Target, a DUF4142 domain-containing protein from Mucilaginibacter: MKLLTRIALLSCLIFSVYACNDQRKAKNYNEKTQVDDQALPFLQKGIQSGNAEVKLSELALKNSQNVEIKQFAQMMINDHTQNGKELTDLASKRKVNIPDGIDTEHNRILTSLTTKTGADFDKEYMQVMVHDHEKAIGLFETVTDNTDKKINDLADKTLPKLREHLKEANAICAKLK

Starting design, a 63-residue minibinder: PPLSDEELFAILEMLMDELSRRRYRGPGSADDQAINAAIRPQIESIAAELRARRRARRARRRQ

Co-folded model of the target and the binder:
């Protein structure tokens, strides 16, 4: 399949996502919550993403023999558990529905990683951590100018830590073969 | 009409996920490398545009 055809397919997928997102926003959450259209997905995706990163990092403590990755995983557990508490507190005070569990894609990743050990585990785990932090930085940036001051302040406080995590994840990835 | 911040962010996330899927498929073929090379500048451009829009809004609020 040619490059232009693949880009066109990505564009079609993007339009489908927009249609679904617009309907969901129009139906429900903004009418019954105390947050705007940016803050609602920030809180829900932020909580769900942080839960996934804690679960993946707990698995890394079990399955990795790499000391540096185990230290990184412990930092992920500590920092994202604390961030998850802060996000959950903001969400509940604003009547935002708190998502249960982990999204489908992270469940597939967790299943894949559960059976891996050694270099295969380490490489996939760290690649997932890089990707997740790239997405988290983008997500937290969406609310840095939000009119809800506590959401704004949490994003401003958290972003430097997320950037530090990404830098460390990239450095570890660069050492892996 | 220009895309909204929400529309741009949805595109950004989809492109980032597509890039990640190719990481999991292994080191990548020449096709995968070409797709990733096409995707990365778009990710960077959208992220830069979103940051510029937020900076402009912050500047207006300080006035």
């Amino acid at each position: 399949m040619k490059l232009l055809t693949r880009i066109a397919l990505l564009s079609c997928l993007i339009f489908s996502v927009y249609a679904c997102n617009d309907q969901r926003k129009a139906k429900n959450y903004n009418e019954k919550t105390q947050v705007d259209d940016q803050a609602l997905p920030f809180l829900q995706k932020g909580i769900q993403s942080g839960n996934a990163e804690v679960k993946l990092s707990e698995l890394a403590l079990k399955n990795s023999q790499n000391v540096e990755i185990k230290q990184f995983a412990q930092m992920m557990i500590n920092d994202h558990t604390q961030n998850g508490k802060e996000l959950t507190d903001l969400a509940s005070k604003r009547k935002v529905n708190i998502p249960d569990g982990i999204d489908t894609e992270h469940n597939r990743i967790l299943t894949s990683l559960t059976t891996k050990t050694g270099a295969d585990f380490d490489k996939e785990y760290m690649q997932v951590m890089v990707h997740d932090h790239e997405k988290a930085i983008g997500l937290f940036e969406t609310v840095t100018d939000n009119t809800d001051k506590k959401i704004n302040d949490l994003a401003d406080k958290t972003l430097p830590k997320l950037r530090e995590h990404l830098k460390e994840a990239n450095a570890i990835c660069a050492k892996l073969k | 009409p220009p895309l909204s911040d929400e529309e741009l962010f949805a595109i950004l996330e989809m492109l980032m996920d597509e890039l990640s899927r190719r990481r999991y498929r292994g080191p990548g073929s020449a096709d995968d490398q070409a797709i990733n090379a096409a995707i990365r500048p778009q990710i960077e451009s959208i992220a830069a545009e979103l940051r510029a829009r937020r900076r402009a809004r912050r500047a207006r609020r300080r006035q």

The site centred on a helical stretch of the target from H131 to T142 and the following loop, which held D145. From the binder's first helix, F9 lay against target G138, L139 and T142, while D17 and R23 formed salt bridges with target K135 and E134, respectively. The second helix presented a row of arginines to the target's acidic E141, D145 and D156. The binder also touched the target's N-terminal segment. All structures and binding effects described here were computed rather than measured, so however plausible, they remain predictions.

The first candidate, R61H, ranked worse than the starting design, which stayed the baseline. Near the end of the binder's second helix, R61 had rested on target D145, forming a salt bridge with its side chain and a hydrogen bond with its backbone. H61 made no lasting contact, probably because histidine is shorter and mostly uncharged.

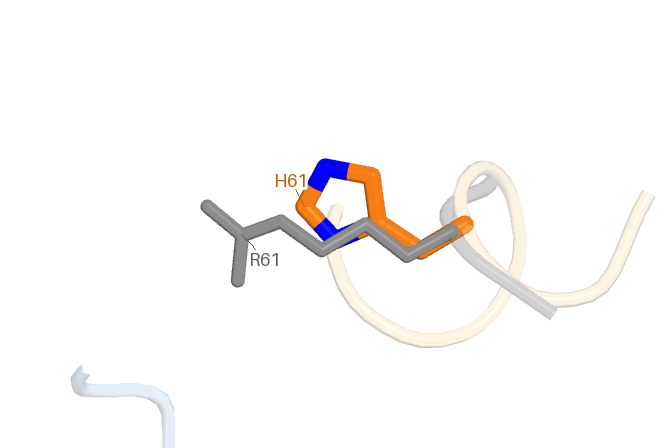
R61H, with the old binder laid onto the new pose, the old side chain gray and the new one orange; target residues, blue in the close-ups, were too distant to draw here. In every panel, a dashed line is a polar contact in that particular model; only those that persist from model to model count as bonds in the text.

E6K+R51Y was predicted to destabilize the complex severely. E6, on the binder's first helix, had only grazed target Q38, whereas R51, on the second, had lain against target E141 in a salt bridge. The candidate could not be placed reliably on the target. One change reversed a charge and the other put a neutral ring where arginine had met a carboxylate, and either could have been responsible.

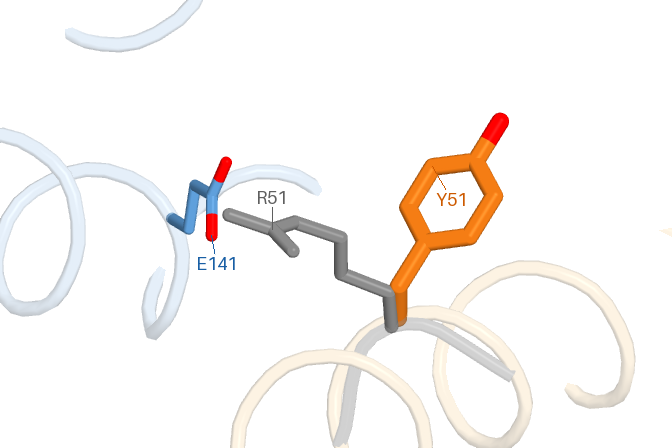
R51Y beside target E141, with the candidate laid onto the baseline's pose.

R54K+R58E, both in the second helix, ranked far worse and yielded no dependable pose. Binder R54 had contacted target E141 and D145, engaging the former through both a salt bridge and a backbone hydrogen bond, and R58 had paired with target D156. Lysine keeps the charge but lacks arginine's broad hydrogen-bonding group, while glutamate would bring negative charge to an acidic patch. Both were plausible costs, and the pair did not separate them.

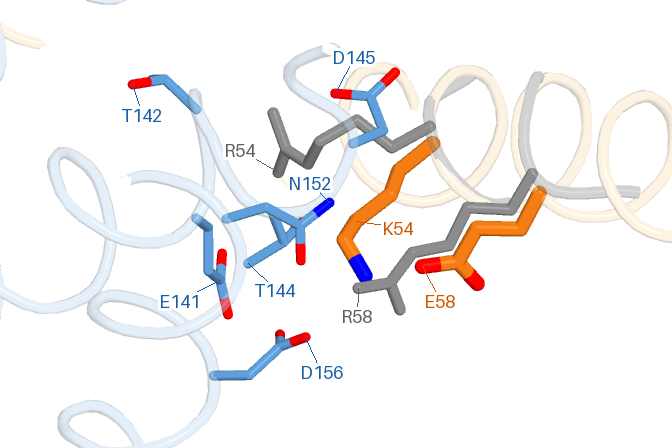
R54K+R58E laid onto the baseline's pose, with target E141, T142, T144, D145, N152 and D156.

The candidate A38S+Q63R was expected to hurt. Neither A38 in the binder's second helix nor Q63 at its tail had held a steady contact. Afterwards S38 merely brushed target I7 and R63 still made none, so the contacts did not explain the loss.

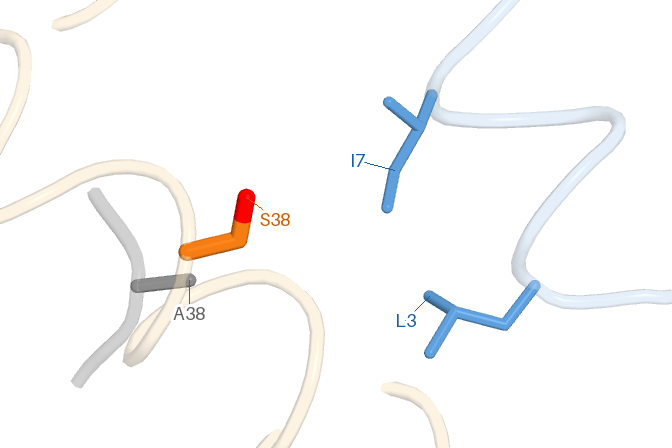
A38S with target L3 and I7.

M16L+S20A was predicted to be advantageous and became the baseline. Both first-helix positions kept their partners: L16 lay against target E134 and K135, and A20 against target H131. Elsewhere, binder R61 stopped packing against target D145. Leucine is less flexible than methionine, and alanine favors a helix more than serine does, so the pair may have presented the same face more steadily. Neither change could be credited alone.

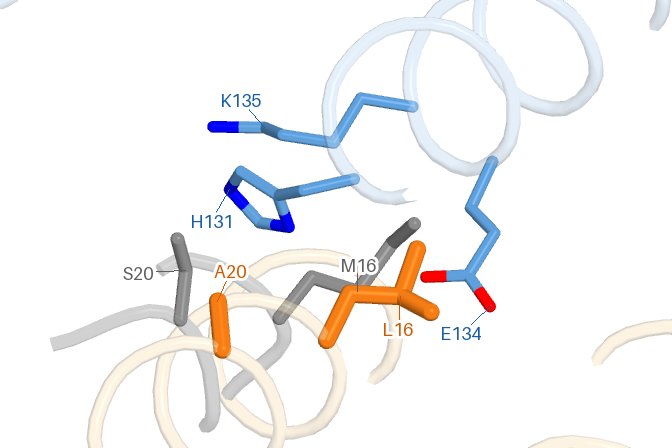
M16L+S20A with target H131, E134 and K135.

F9Y+R57H was predicted to be very damaging. Binder F9 had covered target G138, L139 and T142, and R57 had formed a salt bridge with target D145. No trustworthy pose emerged for the candidate. Tyrosine's hydroxyl may have been hard to accommodate on that largely nonpolar patch, and histidine would be a poor charge partner for aspartate, but their shares of the loss were unknown.

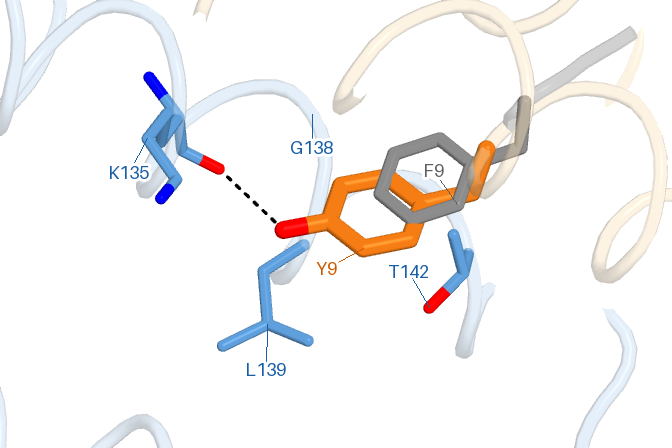
F9Y with target K135, G138, L139 and T142.

With F9S+R54H, the design ranked far worse and its placement became uncertain. Serine removed the ring that had filled the space over target G138, a residue with no side chain. Histidine replaced an arginine that had hydrogen-bonded to the backbone of target E141 and lain along target E141, T142 and D145. The candidate probably weakened the hold of both helices at once.

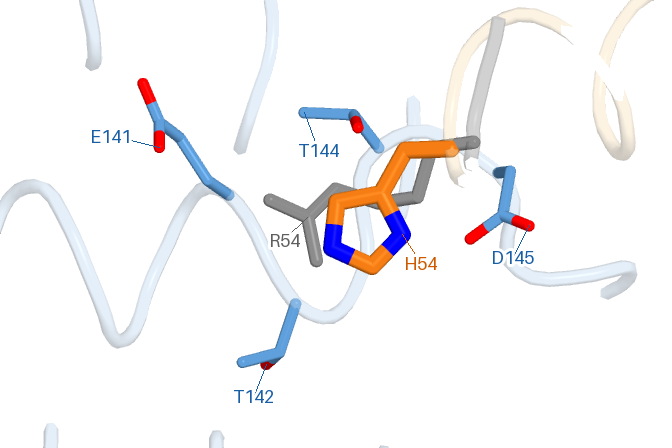
R54H laid onto the baseline's pose, with target E141, T142, T144 and D145.

The single change L16A was predicted to be very harmful. Binder L16 had packed against target E134 and K135, and with alanine there the complex had no reliable pose. Although glutamate and lysine end in charges, their hydrocarbon stems offer a surface for nonpolar packing. Methionine and leucine had both reached that surface, and alanine was presumably too short.

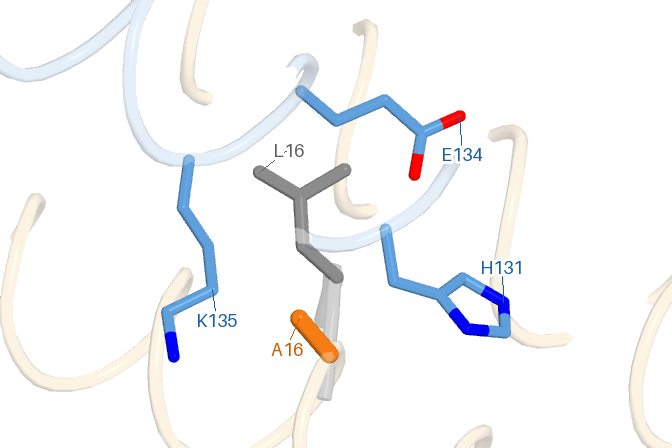
L16A with target H131, E134 and K135.

E13Q+D17Q, which neutralized two acids on the first helix, was predicted to destabilize the complex. Binder E13 had leaned on target K135, but Q13 only skimmed it. Q17 preserved the hydrogen bond that D17 had made to target H131, while losing the salt bridge to target K135. That lost charge pair was a reasonable explanation, although looser packing at position 13 could also have contributed.

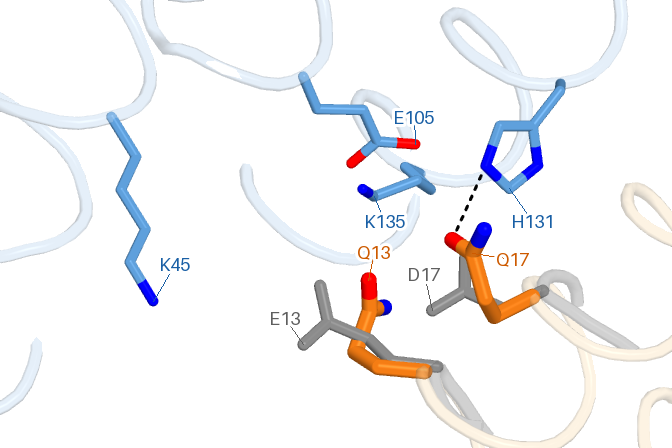
E13Q+D17Q with target K45, E105, H131 and K135.

Y24K ranked better and was carried forward alongside M16L+S20A. The tyrosine, on the binder's first helix, had rested against target Q127 and V128. The lysine made only glancing contact with target E124 and Q127, and the binder shifted on the target. Such light contacts did not account for the gain by themselves. A flexible, positive side chain may have suited the neighborhood of target E124, or removing the ring may have let the helix settle differently.

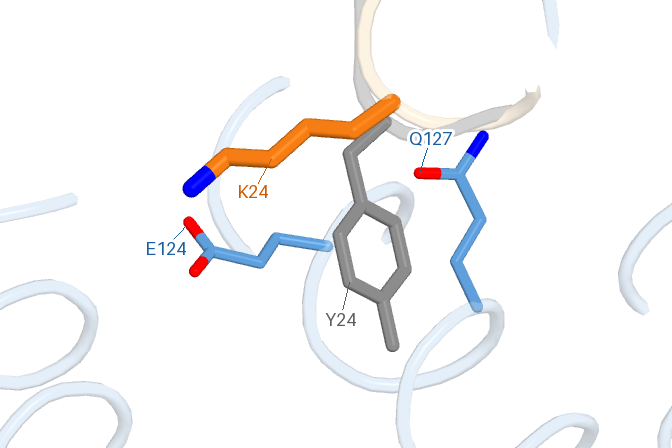
Y24K with target E124 and Q127, the old binder laid onto the new pose.

I11L+K24R was predicted to be tolerated, with no clear gain, and was not kept. On the first helix, binder position 11 lost its contact with target V17, while R24 formed a salt bridge with target E105. Binder E13 also gained a salt bridge with target K45, L16 a backbone hydrogen bond to target H131, and D17 packing against target K135. These added contacts did not translate into a better ranking.

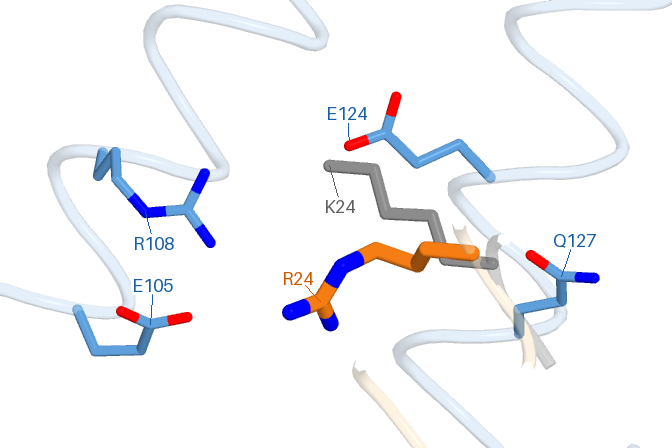
K24R with target E105, R108, E124 and Q127.

R61H, tried on the current baseline, was expected to hurt. In this pose binder R61 had hydrogen-bonded to the backbone of target D145 and lain against target T147, and histidine sustained neither contact. Because there was no salt bridge to lose this time, the two results together suggested that arginine's reach to the loop backbone mattered.

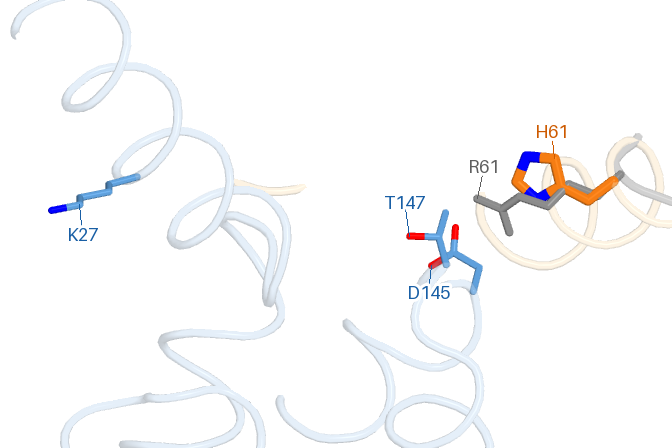
R61H with target K27, D145 and T147.

A10V+R23P, both in the first helix, was predicted to destabilize the complex greatly. Binder A10 had no regular partner, but R23 had made a salt bridge with target E134 and a backbone hydrogen bond to target Q127. The candidate found no convincing pose. Proline was the likelier cause, since it removes the charge and lacks the backbone amide hydrogen that a helix uses, though valine was not tested separately.

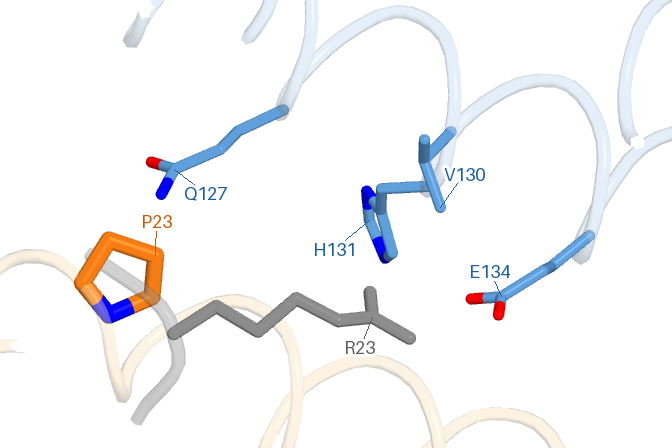
R23P laid onto the baseline's pose, with target Q127, V130, H131 and E134.

E7F was predicted to be harmless but no improvement, so the baseline stood. E7, early in the binder's first helix, had lightly touched target V17 and N21, and phenylalanine made no persistent contact. A large nonpolar side chain apparently added little without a surface to settle on.

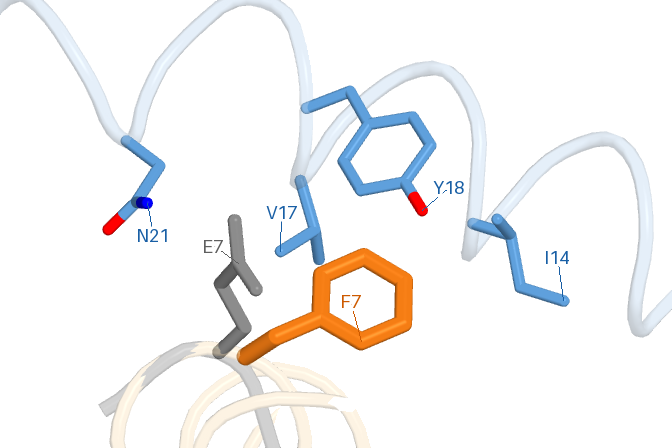
E7F with target I14, V17, Y18 and N21.

E13M+P41R was predicted to stabilize the complex, and both changes joined the baseline. Binder M13 packed against target K135, as E13 had, while position 41 stayed clear of the target before and after. Methionine may have suited the lysine's hydrocarbon stem, and replacing a proline may have made the second helix more regular. The gain could therefore have come from the interface, the binder's own fold, or both.

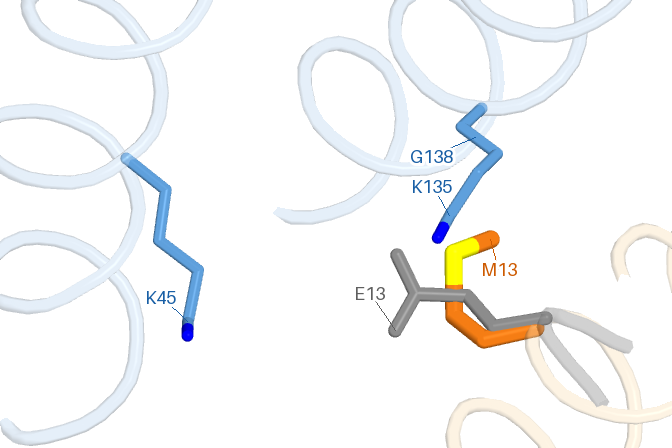
E13M with target K45, K135 and G138.

I35R+L50Q ranked about level with the baseline and was set aside. Neither second-helix position had a steady target contact before or after, but other contacts rearranged. Binder R54 gained a hydrogen bond to target T144, F9 lost its packing against target G138, and R51 lost both its packing and its salt bridge with target E141. These effects may have been small or may have offset one another.

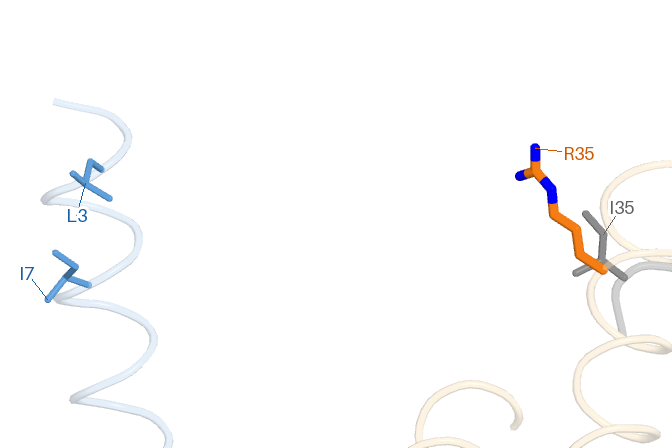
I35R with target L3 and I7.

N36A+R51K was predicted to be tolerated, leaving the baseline unchanged. In the second helix, binder position 36 remained out of contact, and K51 gave up arginine's packing and salt bridge with target E141. R51 had also sat near the positive target R163, so relief from repulsion may have balanced the loss. This suggested that losing that salt bridge was not enough to explain the earlier result for E6K+R51Y, although the baselines differed.

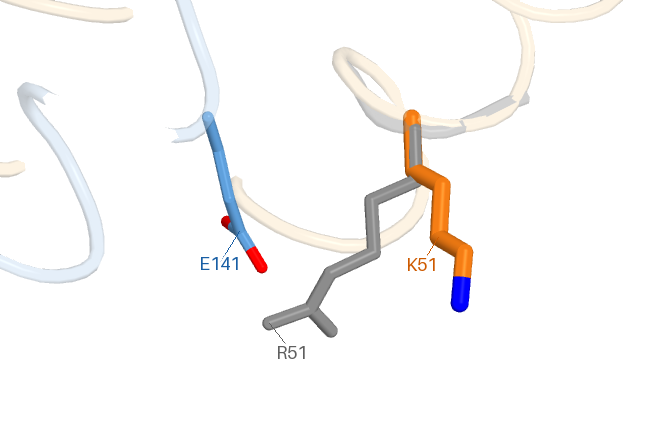
R51K with target E141.

S45A was expected neither to help nor to hurt and was not adopted. Neither serine nor alanine at this second-helix position engaged the target, and alanine's greater preference for helices brought no evident benefit.

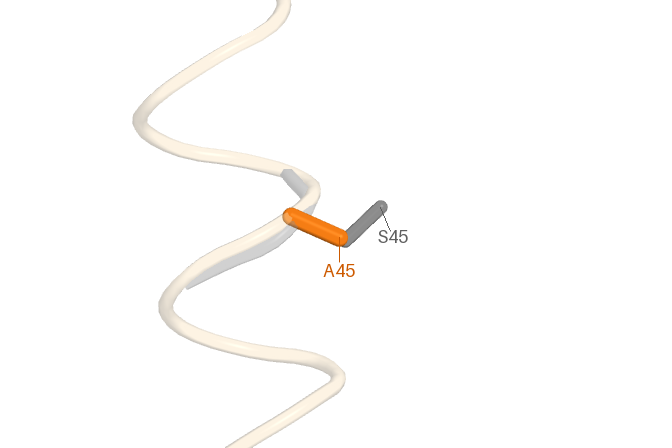
S45A, with no target residue near enough to be drawn.

The best design overall carried E13M+M16L+S20A+Y24K+P41R. It ranked far better than the start, and its interface was predicted with confidence.

Final design: PPLSDEELFAILMMLLDELARRRKRGPGSADDQAINAAIRRQIESIAAELRARRRARRARRRQ

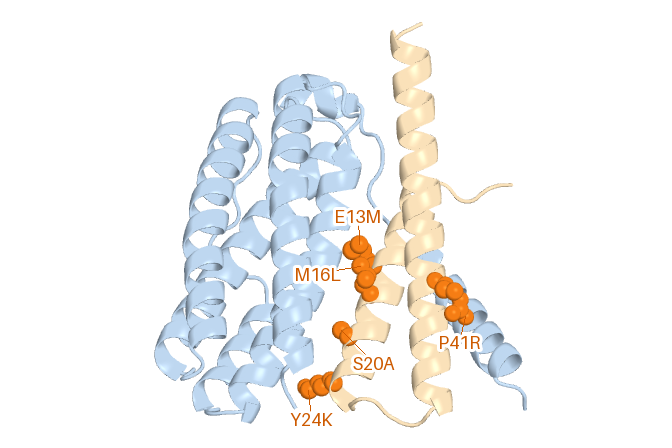
The whole final complex, with the target pale blue, the binder pale orange and the side chains that differ from the start as orange spheres.

Taken together, the predictions favored a first helix that combined nonpolar packing with matched charges. Binder F9 supplied an aromatic ring over target G138, L139 and T142, M13 lay against target K135, and a small A20 met target H131. Position 16 gave the clearest single-change evidence for a substantial nonpolar side chain, such as leucine, against target E134 and K135. Around this packing, an acidic D17 engaged target H131 and K135, and a basic R23 paired with target E134. At binder position 24, lysine was preferred to tyrosine.

On the second helix, the predictions favored arginines that reached the target's acidic patch and its backbone. Binder R54, R58 and R61 hydrogen-bonded to the backbones of target E141, T144 and D145, respectively, and R57 formed a salt bridge with target D145. Only R61 was tested alone, and R51 appeared more replaceable than the others.

The clearest things to avoid were alanine at binder position 16 and histidine at 61. With less certainty, because the changes came in pairs, the predictions also disfavored replacing F9 with tyrosine or serine, neutralizing D17, shortening or reversing the charge of the arginines at 54, 57 and 58, and placing proline within either helix.